Engineer: This site on a bacterial cysteine-rich CPCC domain-containing protein combines methionines and phenylalanines with charged side chains and exposed backbone. How can a nanobody cover the greasy parts while satisfying the polar ones?

The target is MRKLFRKNNTKLRCPCCNYKTLKEFGNYDICPVCFWEDDGVVDLDIISGPNHISLRQAQRNFMMFGGCDEHALSFVRKPKANEY

The starting nanobody, numbered sequentially, is QVKLEESGGGLVQAGRSLRLSCAASEHDPSIVSMGWFRQAPGKERESVAVIRFRVDVISYADSVKGRFTISRDNAKKTLYLQMNSLKPEDTAVYYCAAIQLTSGLTESWGQGTQVTVSS

Here is the predicted structure of the unmutated complex.
Amino acid sequence: MRKLFRKNNTKLRCPCCNYKTLKEFGNYDICPVCFWEDDGVVDLDIISGPNHISLRQAQRNFMMFGGCDEHALSFVRKPKANEY
Amino acid sequence: QVKLEESGGGLVQAGRSLRLSCAASEHDPSIVSMGWFRQAPGKERESVAVIRFRVDVISYADSVKGRFTISRDNAKKTLYLQMNSLKPEDTAVYYCAAIQLTSGLTESWGQGTQVTVSS
Repeated sequence: MRKLFRKNNTKLRCPCCNYKTLKEFGNYDICPVCFWEDDGVVDLDIISGPNHISLRQAQRNFMMFGGCDEHALSFVRKPKANEY
Repeated sequence: QVKLEESGGGLVQAGRSLRLSCAASEHDPSIVSMGWFRQAPGKERESVAVIRFRVDVISYADSVKGRFTISRDNAKKTLYLQMNSLKPEDTAVYYCAAIQLTSGLTESWGQGTQVTVSS
């Protein structure tokens, strides 16, 4: 019974918006809530290749207007209840 | 560009409540978010509570969850912050901000209102 309910698909928190949206860390998945592309960068000040901004700037952008950058605003969605 | 003016700050004893108001000079459908931010002496400005209108989401800083409530009255063009169970750590200048999206993003900030919580 416990083996059948143990799941390995628990979502991980996006480093930009902190919602549980990522299947795994560093696999270039795009967070649907903030549109950050997770390239495995954890240093706040390194410029992320796919995002072209630092994680610190993306976190500020999300805090201010709900996306990792201005472009993200056309694609972001509300977090789901299980993503909090 | 929207003009913002905060009010409702002051000196208050720990455990008490205050309600901050942010009056906007005009109703502007290009506003994509509004929020309250605060800055204590010697610290960086931090987010307190933000409404993101496009996705209809309200977010709070962990330190204020359950104590503070952000709300907006569109008819009065006013953003509110109800601050309950105030702590000395909440002492700061509180700023209202709005983000407008037209051809680009524009940040507008009020001048701030001081909140001082005595123990």

Analyst: Every structure and binding effect here comes from computation, not measurement. Initially, the binder's framework and CDR3 cover target Met63, Met64 and Phe65, while CDR2 reaches from Phe62 to Lys78. Each mutant is compared with the parent, the best design so far.

Engineer: Binder Ser33 in CDR1 hydrogen-bonds to target Met64's backbone, and Val55 in CDR2 touches target Val76, Arg77 and Lys78. How would S33L/V55I change engagement?

Analyst: It greatly weakens predicted engagement, leaving no reliable pose. Losing the serine hydroxyl may matter, but the substitutions are not separated.

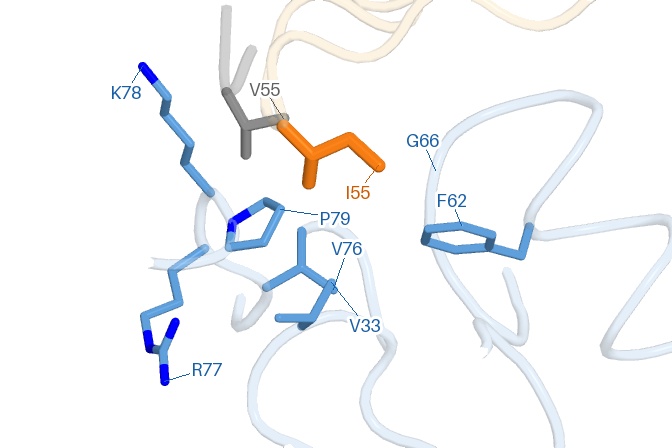
V55I near target Val76, Arg77 and Lys78, with the old side chain gray, the new orange and the target blue. Each close-up shows one of several predicted models, with close polar atoms joined by dashes; the description keeps to bonds found in a majority of the models.

Engineer: What would you expect from V57A/S103R? Binder Val57 rests on target Lys78, and Ser103 in CDR3 grazes target Glu70.

Analyst: Probably stronger binding, and this becomes the parent. Ala57 and Arg103 only graze those same residues, so the contacts don't explain the gain.

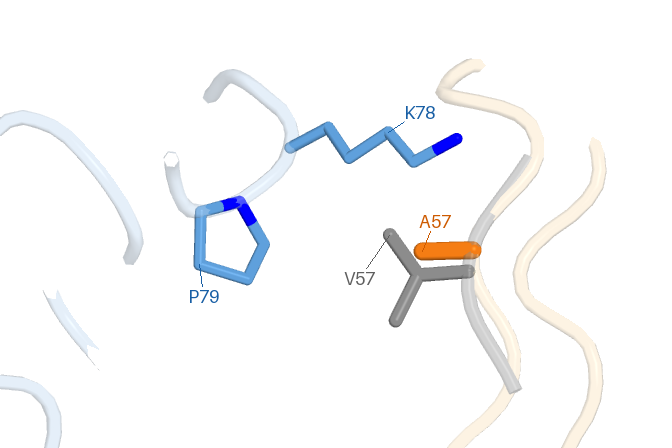
V57A beside target Lys78 and Pro79.

Engineer: Binder Arg52 lies against target Phe62, Phe65 and Gly66, hydrogen-bonding to Gly66's backbone; Thr102 has no lasting contact. What is the impact of R52L/T102S?

Analyst: Predicted binding strength increases greatly, and both substitutions carry forward. Leu52 keeps the packing, Ser102 stays uninvolved, and binder Val55 gains target Phe62 and Gly66. Leucine plausibly suits this aromatic patch by sparing the cost of burying a charge, though it is not tested alone.

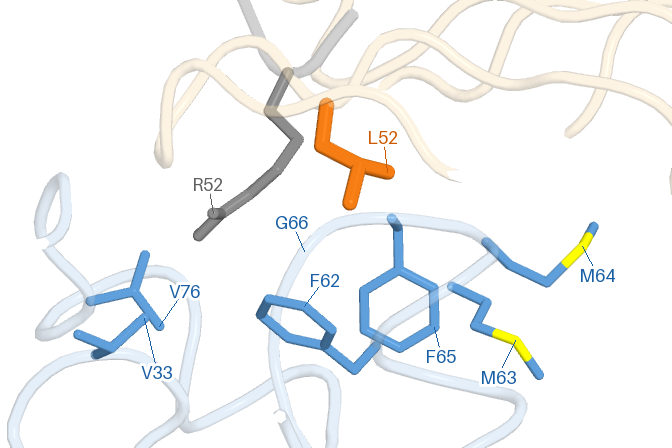
R52L among target Phe62, Phe65 and Gly66.

Engineer: Binder Val50 brushes target Met63 and Met64, and Arg54 hydrogen-bonds to target Leu73's backbone. How would V50P/R54V alter engagement?

Analyst: Modelled engagement weakens sharply. Val54 touches target Leu73 and Val76 without that bond, Pro50 brushes only Met63, and binder Ser59 loses its hydrogen bond to Met63's backbone. Proline may also distort the strand.

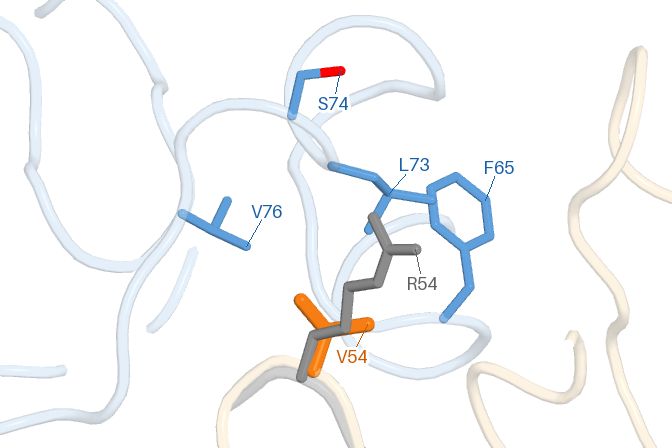
R54V near target Leu73 and Val76.

Engineer: And S59R/I99F? Binder Ser59 makes that bond to target Met63, while Ile99 in CDR3 covers target Met64 and Phe65.

Analyst: Probably little change in binding, so the parent stays. Arg59 bonds instead to target Cys17's backbone and touches Phe62 and Met63, while Phe99 keeps isoleucine's partners. Gains and losses may cancel.

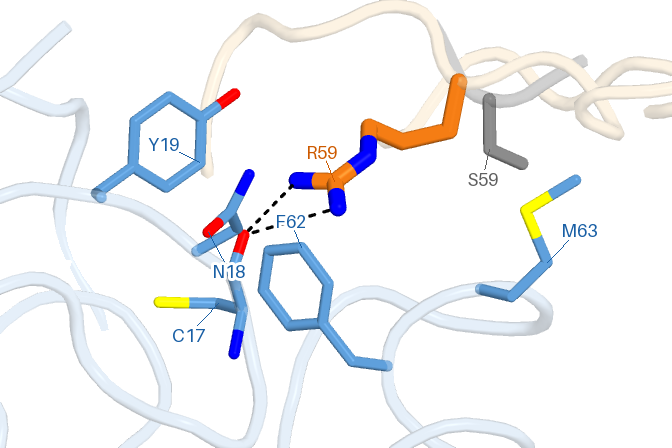
S59R near target Cys17, Phe62 and Met63.

Engineer: Binder Leu52 and Val55 share target Phe62 and Gly66; Leu52 also meets Phe65, and Val55 meets Val76 and Arg77. What does L52P/V55L do?

Analyst: Predicted binding strength falls steeply. Leu55 retains valine's partners, but Pro52 loses target Phe62, and binder Ser59's bond disappears. Proline may be too short or reshape CDR2.

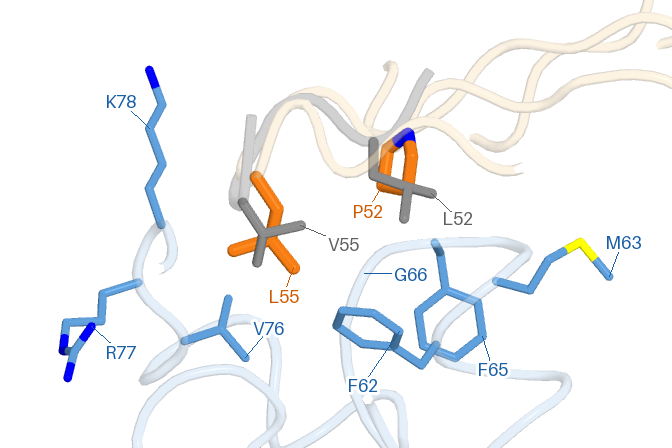
L52P/V55L near target Phe62, Phe65 and Val76.

Engineer: Binder Ser33 still bonds to target Met64, and Ala57 skims target Tyr19. How would S33Y/A57V affect engagement?

Analyst: Computed engagement is much weaker, with no dependable pose. Valine occupied position 57 in the starting complex, so I suspect tyrosine, which may not fit where serine meets the backbone.

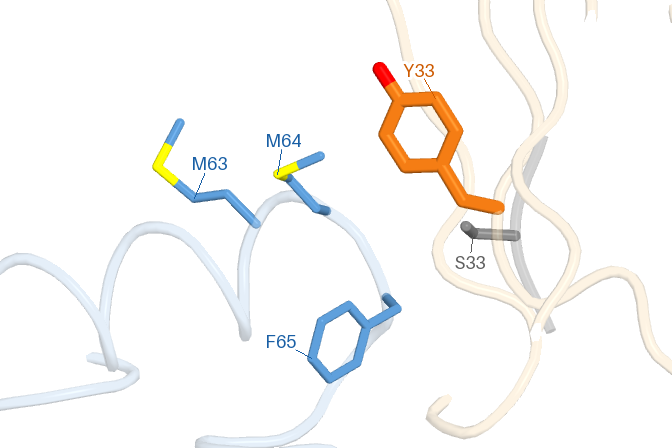
S33Y beside target Met63, Met64 and Phe65.

Engineer: What do you expect of S33N/L52I, replacing the binder's serine at target Met64 and leucine at target Phe62 and Phe65?

Analyst: Probably far weaker binding; no convincing pose emerges. Asparagine stays polar and isoleucine stays greasy, which suggests that shape matters at one or both positions.

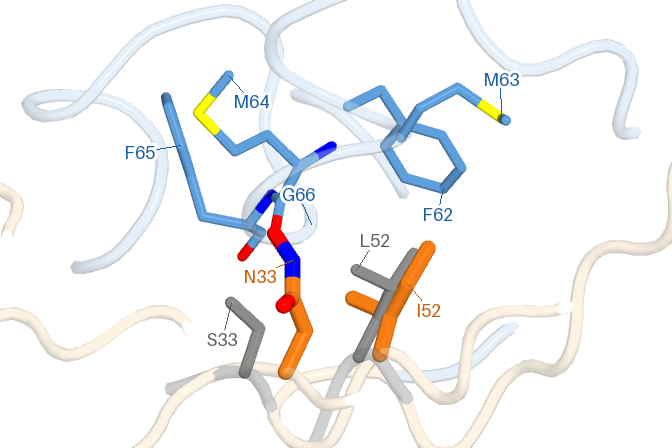
S33N/L52I near target Phe62, Met64 and Phe65.

Engineer: Binder Val32 in CDR1 just reaches target Phe65, and Asp56 in CDR2 forms a salt bridge with target Lys78. What is the impact of V32L/D56S?

Analyst: Predicted binding strength decreases greatly. Leu32 packs against target Phe65 and Leu73, but binder Ile99 loses Phe65 and Ser59 loses its bond. Ser56 touches Lys78 without pairing with its charge, a plausible cost.

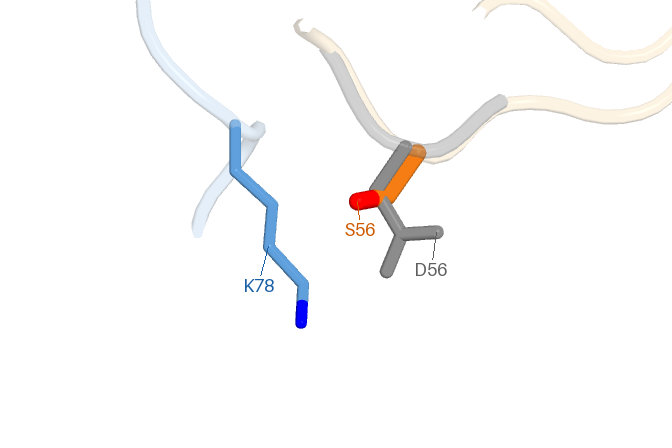
D56S beside target Lys78.

Engineer: Binder Leu105 in CDR3 lies on target Phe65 and Glu70, while Asp56 pairs with target Lys78. How would D56V/L105Y change engagement?

Analyst: It weakens modelled engagement severely, and no pose is trustworthy. Valine cannot form the salt bridge, and tyrosine may crowd leucine's spot; either could be responsible.

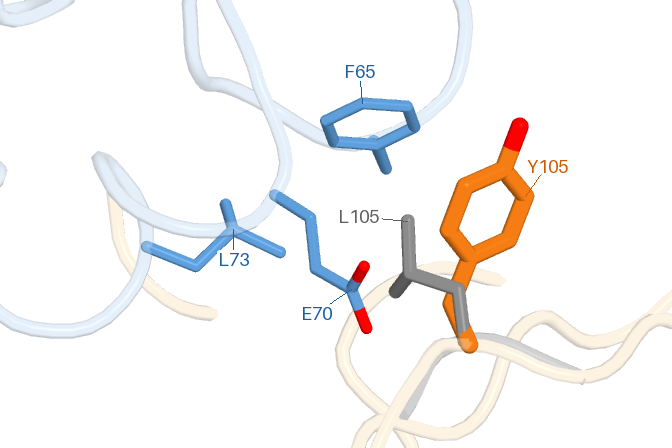
L105Y near target Phe65, Glu70 and Leu73.

Engineer: What would you expect from L52I/G104I? Binder Leu52 covers the target's phenylalanines, and Gly104 in CDR3 grazes target Glu70.

Analyst: Probably much weaker binding, again without a reliable pose. Both Ile52 mutants behave this way, so branching near the backbone may fit poorly, although replacing glycine could also strain CDR3.

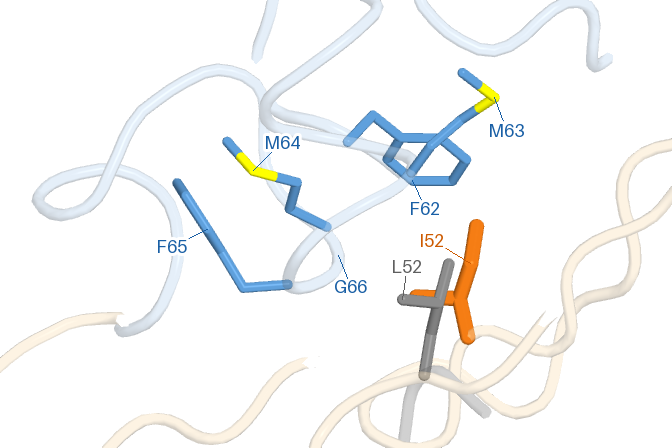
L52I among target Phe62, Phe65 and Gly66.

Engineer: Binder Arg54 bonds to target Leu73's backbone, and Asp56 bridges to target Lys78. What is the effect of R54N/D56W?

Analyst: Computed binding strength drops sharply. Asn54 merely skims target Leu73, Val76, Arg77 and Lys78, apparently too short for the bond. Trp56 lies against Lys78 without a salt bridge, so two polar links go together.

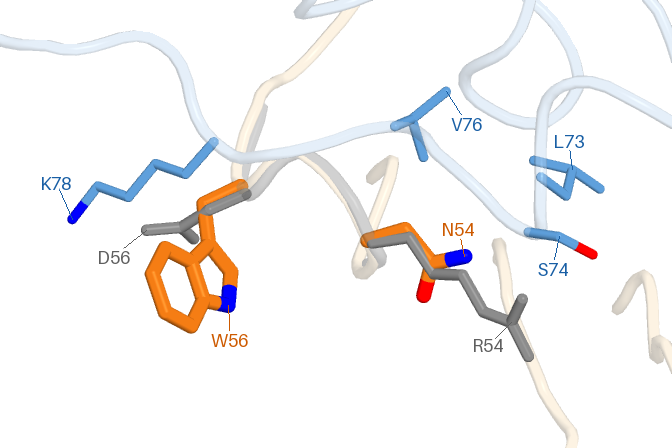
R54N/D56W near target Leu73, Val76 and Lys78.

Engineer: How would D56I/L105K change engagement, replacing the binder's aspartate at target Lys78 and leucine at target Phe65 and Glu70?

Analyst: Predicted engagement is far weaker, with no credible pose. Lysine could in principle pair with Glu70, but it brings charge beside Phe65, while isoleucine forfeits the salt bridge.

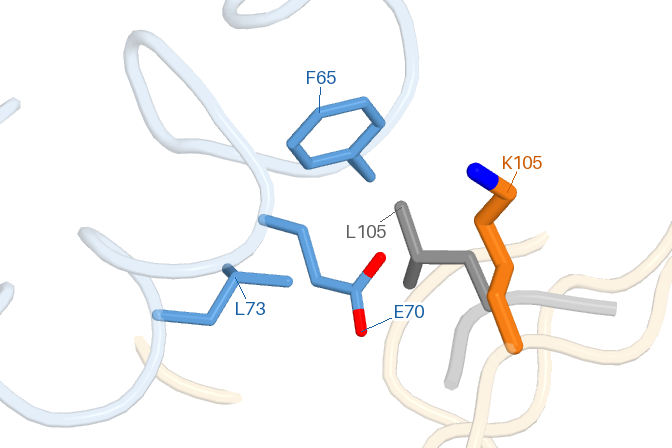
L105K laid onto the parent's pose, near target Phe65, Glu70 and Leu73.

Engineer: Binder Met34 in CDR1 has no lasting target contact, while Val55 touches target Phe62, Gly66, Val76 and Arg77. What do you expect of M34L/V55I?

Analyst: Probably stronger binding, making this the parent. Ile55 keeps all but Gly66, and Leu34 stays off the target. In the binder's framework, Glu44 gains a salt bridge with target Arg60, and Ser47 and Trp109 gain target Met63 and Met64 respectively. The binder may seat better, through either substitution. Isoleucine's fit here also points to Leu33 as the trouble in S33L/V55I.

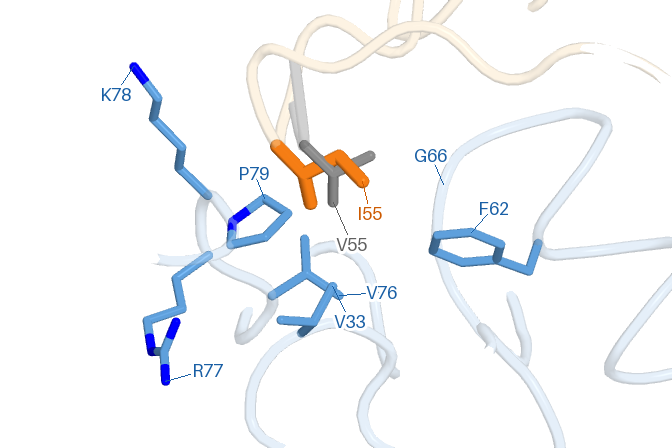
V55I among target Phe62, Val76 and Arg77.

Engineer: Binder Leu52 spans target Phe62, Phe65 and Gly66, and Ala57 skims target Tyr19. What is the impact of L52V/A57F?

Analyst: Predicted binding strength decreases greatly. Phe57 packs against target Tyr19 and Phe62, but Val52 keeps only Phe65, and binder Trp109 loses target Met64. Valine seems too short to span the patch.

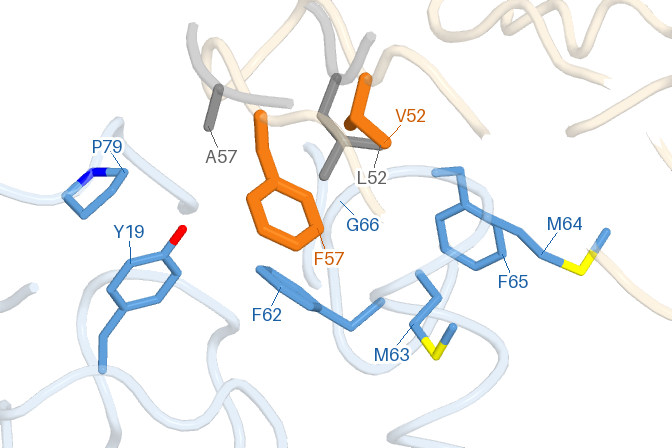
L52V/A57F near target Tyr19, Phe62 and Phe65.

Engineer: How would L52M/R54P affect engagement, with binder Leu52 on that patch and Arg54 bonded to target Leu73?

Analyst: Modelled engagement weakens greatly. Met52 misses target Phe62, Pro54 touches Leu73 without a hydrogen bond, and binder Ser59 and Trp109 lose their links to target Met63 and Met64. A distorted CDR2 could account for this.

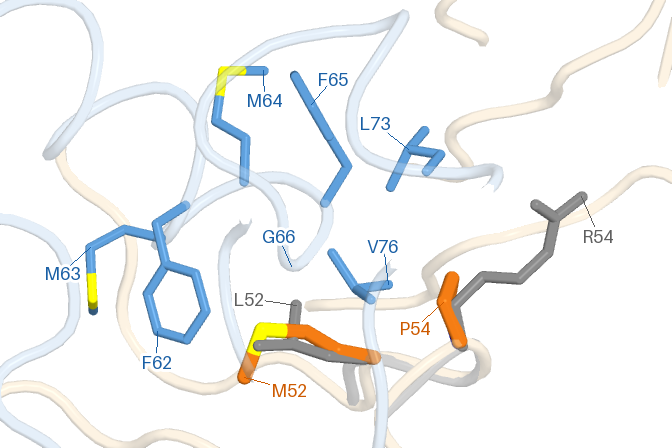
L52M/R54P near target Phe62, Phe65 and Leu73.

Engineer: What would you expect from S33Y/D56S, where binder Ser33 bonds to target Met64 and Asp56 pairs with target Lys78?

Analyst: Probably far weaker binding, with no dependable pose. Both polar links are removed. Ser56 allowed a pose earlier, whereas every replacement of Ser33 lacks one, suggesting little room there.

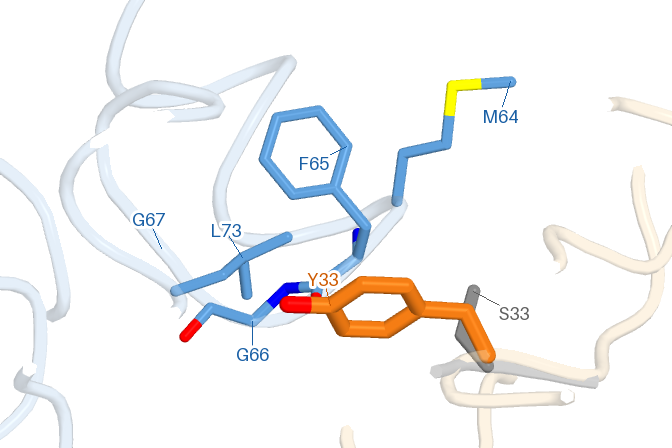
S33Y laid onto the parent's pose, near target Met64, Phe65 and Gly66.

Engineer: Which design is best overall?

Analyst: The one carrying M34L/R52L/V55I/V57A/T102S/S103R, with a confidently modelled interface and much stronger predicted binding than the start.

Its sequence is QVKLEESGGGLVQAGRSLRLSCAASEHDPSIVSLGWFRQAPGKERESVAVILFRIDAISYADSVKGRFTISRDNAKKTLYLQMNSLKPEDTAVYYCAAIQLSRGLTESWGQGTQVTVSS

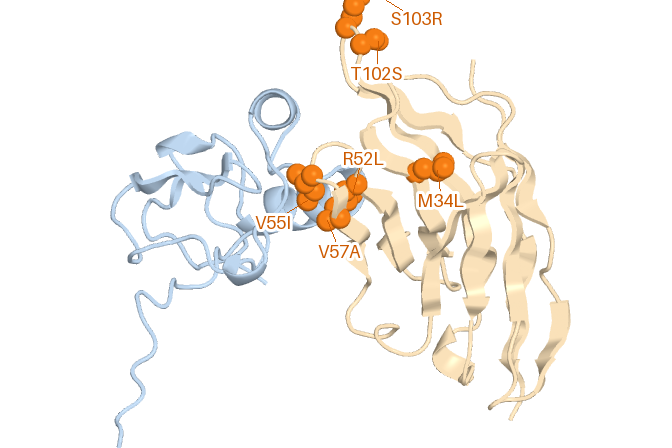
The final complex, with the target pale blue, the binder pale orange and side chains that differ from the start as orange spheres.

Engineer: What does this target want from a binder?

Analyst: The predictions favor a hydrophobic core with precisely placed polar links. Binder Leu52 spans target Phe62 and Phe65, Ile55 covers Phe62, Val76 and Arg77, and Leu105 lies on Phe65 and Glu70. Binder Phe37, Ile99 and Trp109 surround target Met64.

Around that core, they favor small Ser33 bonding to target Met64's backbone, long Arg54 reaching Leu73's backbone, and acidic Asp56 pairing with Lys78. Binder Glu44 pairs with target Arg60, and Ser59 bonds to Met63's backbone, though S59R/I99F is tolerated.

They disfavor enlarging binder residue 33, departing from leucine at 52 or 105, introducing proline into CDR2, and giving up the polar links at 54 or 56 for extra packing. Because substitutions come in pairs, each single-position preference remains an inference.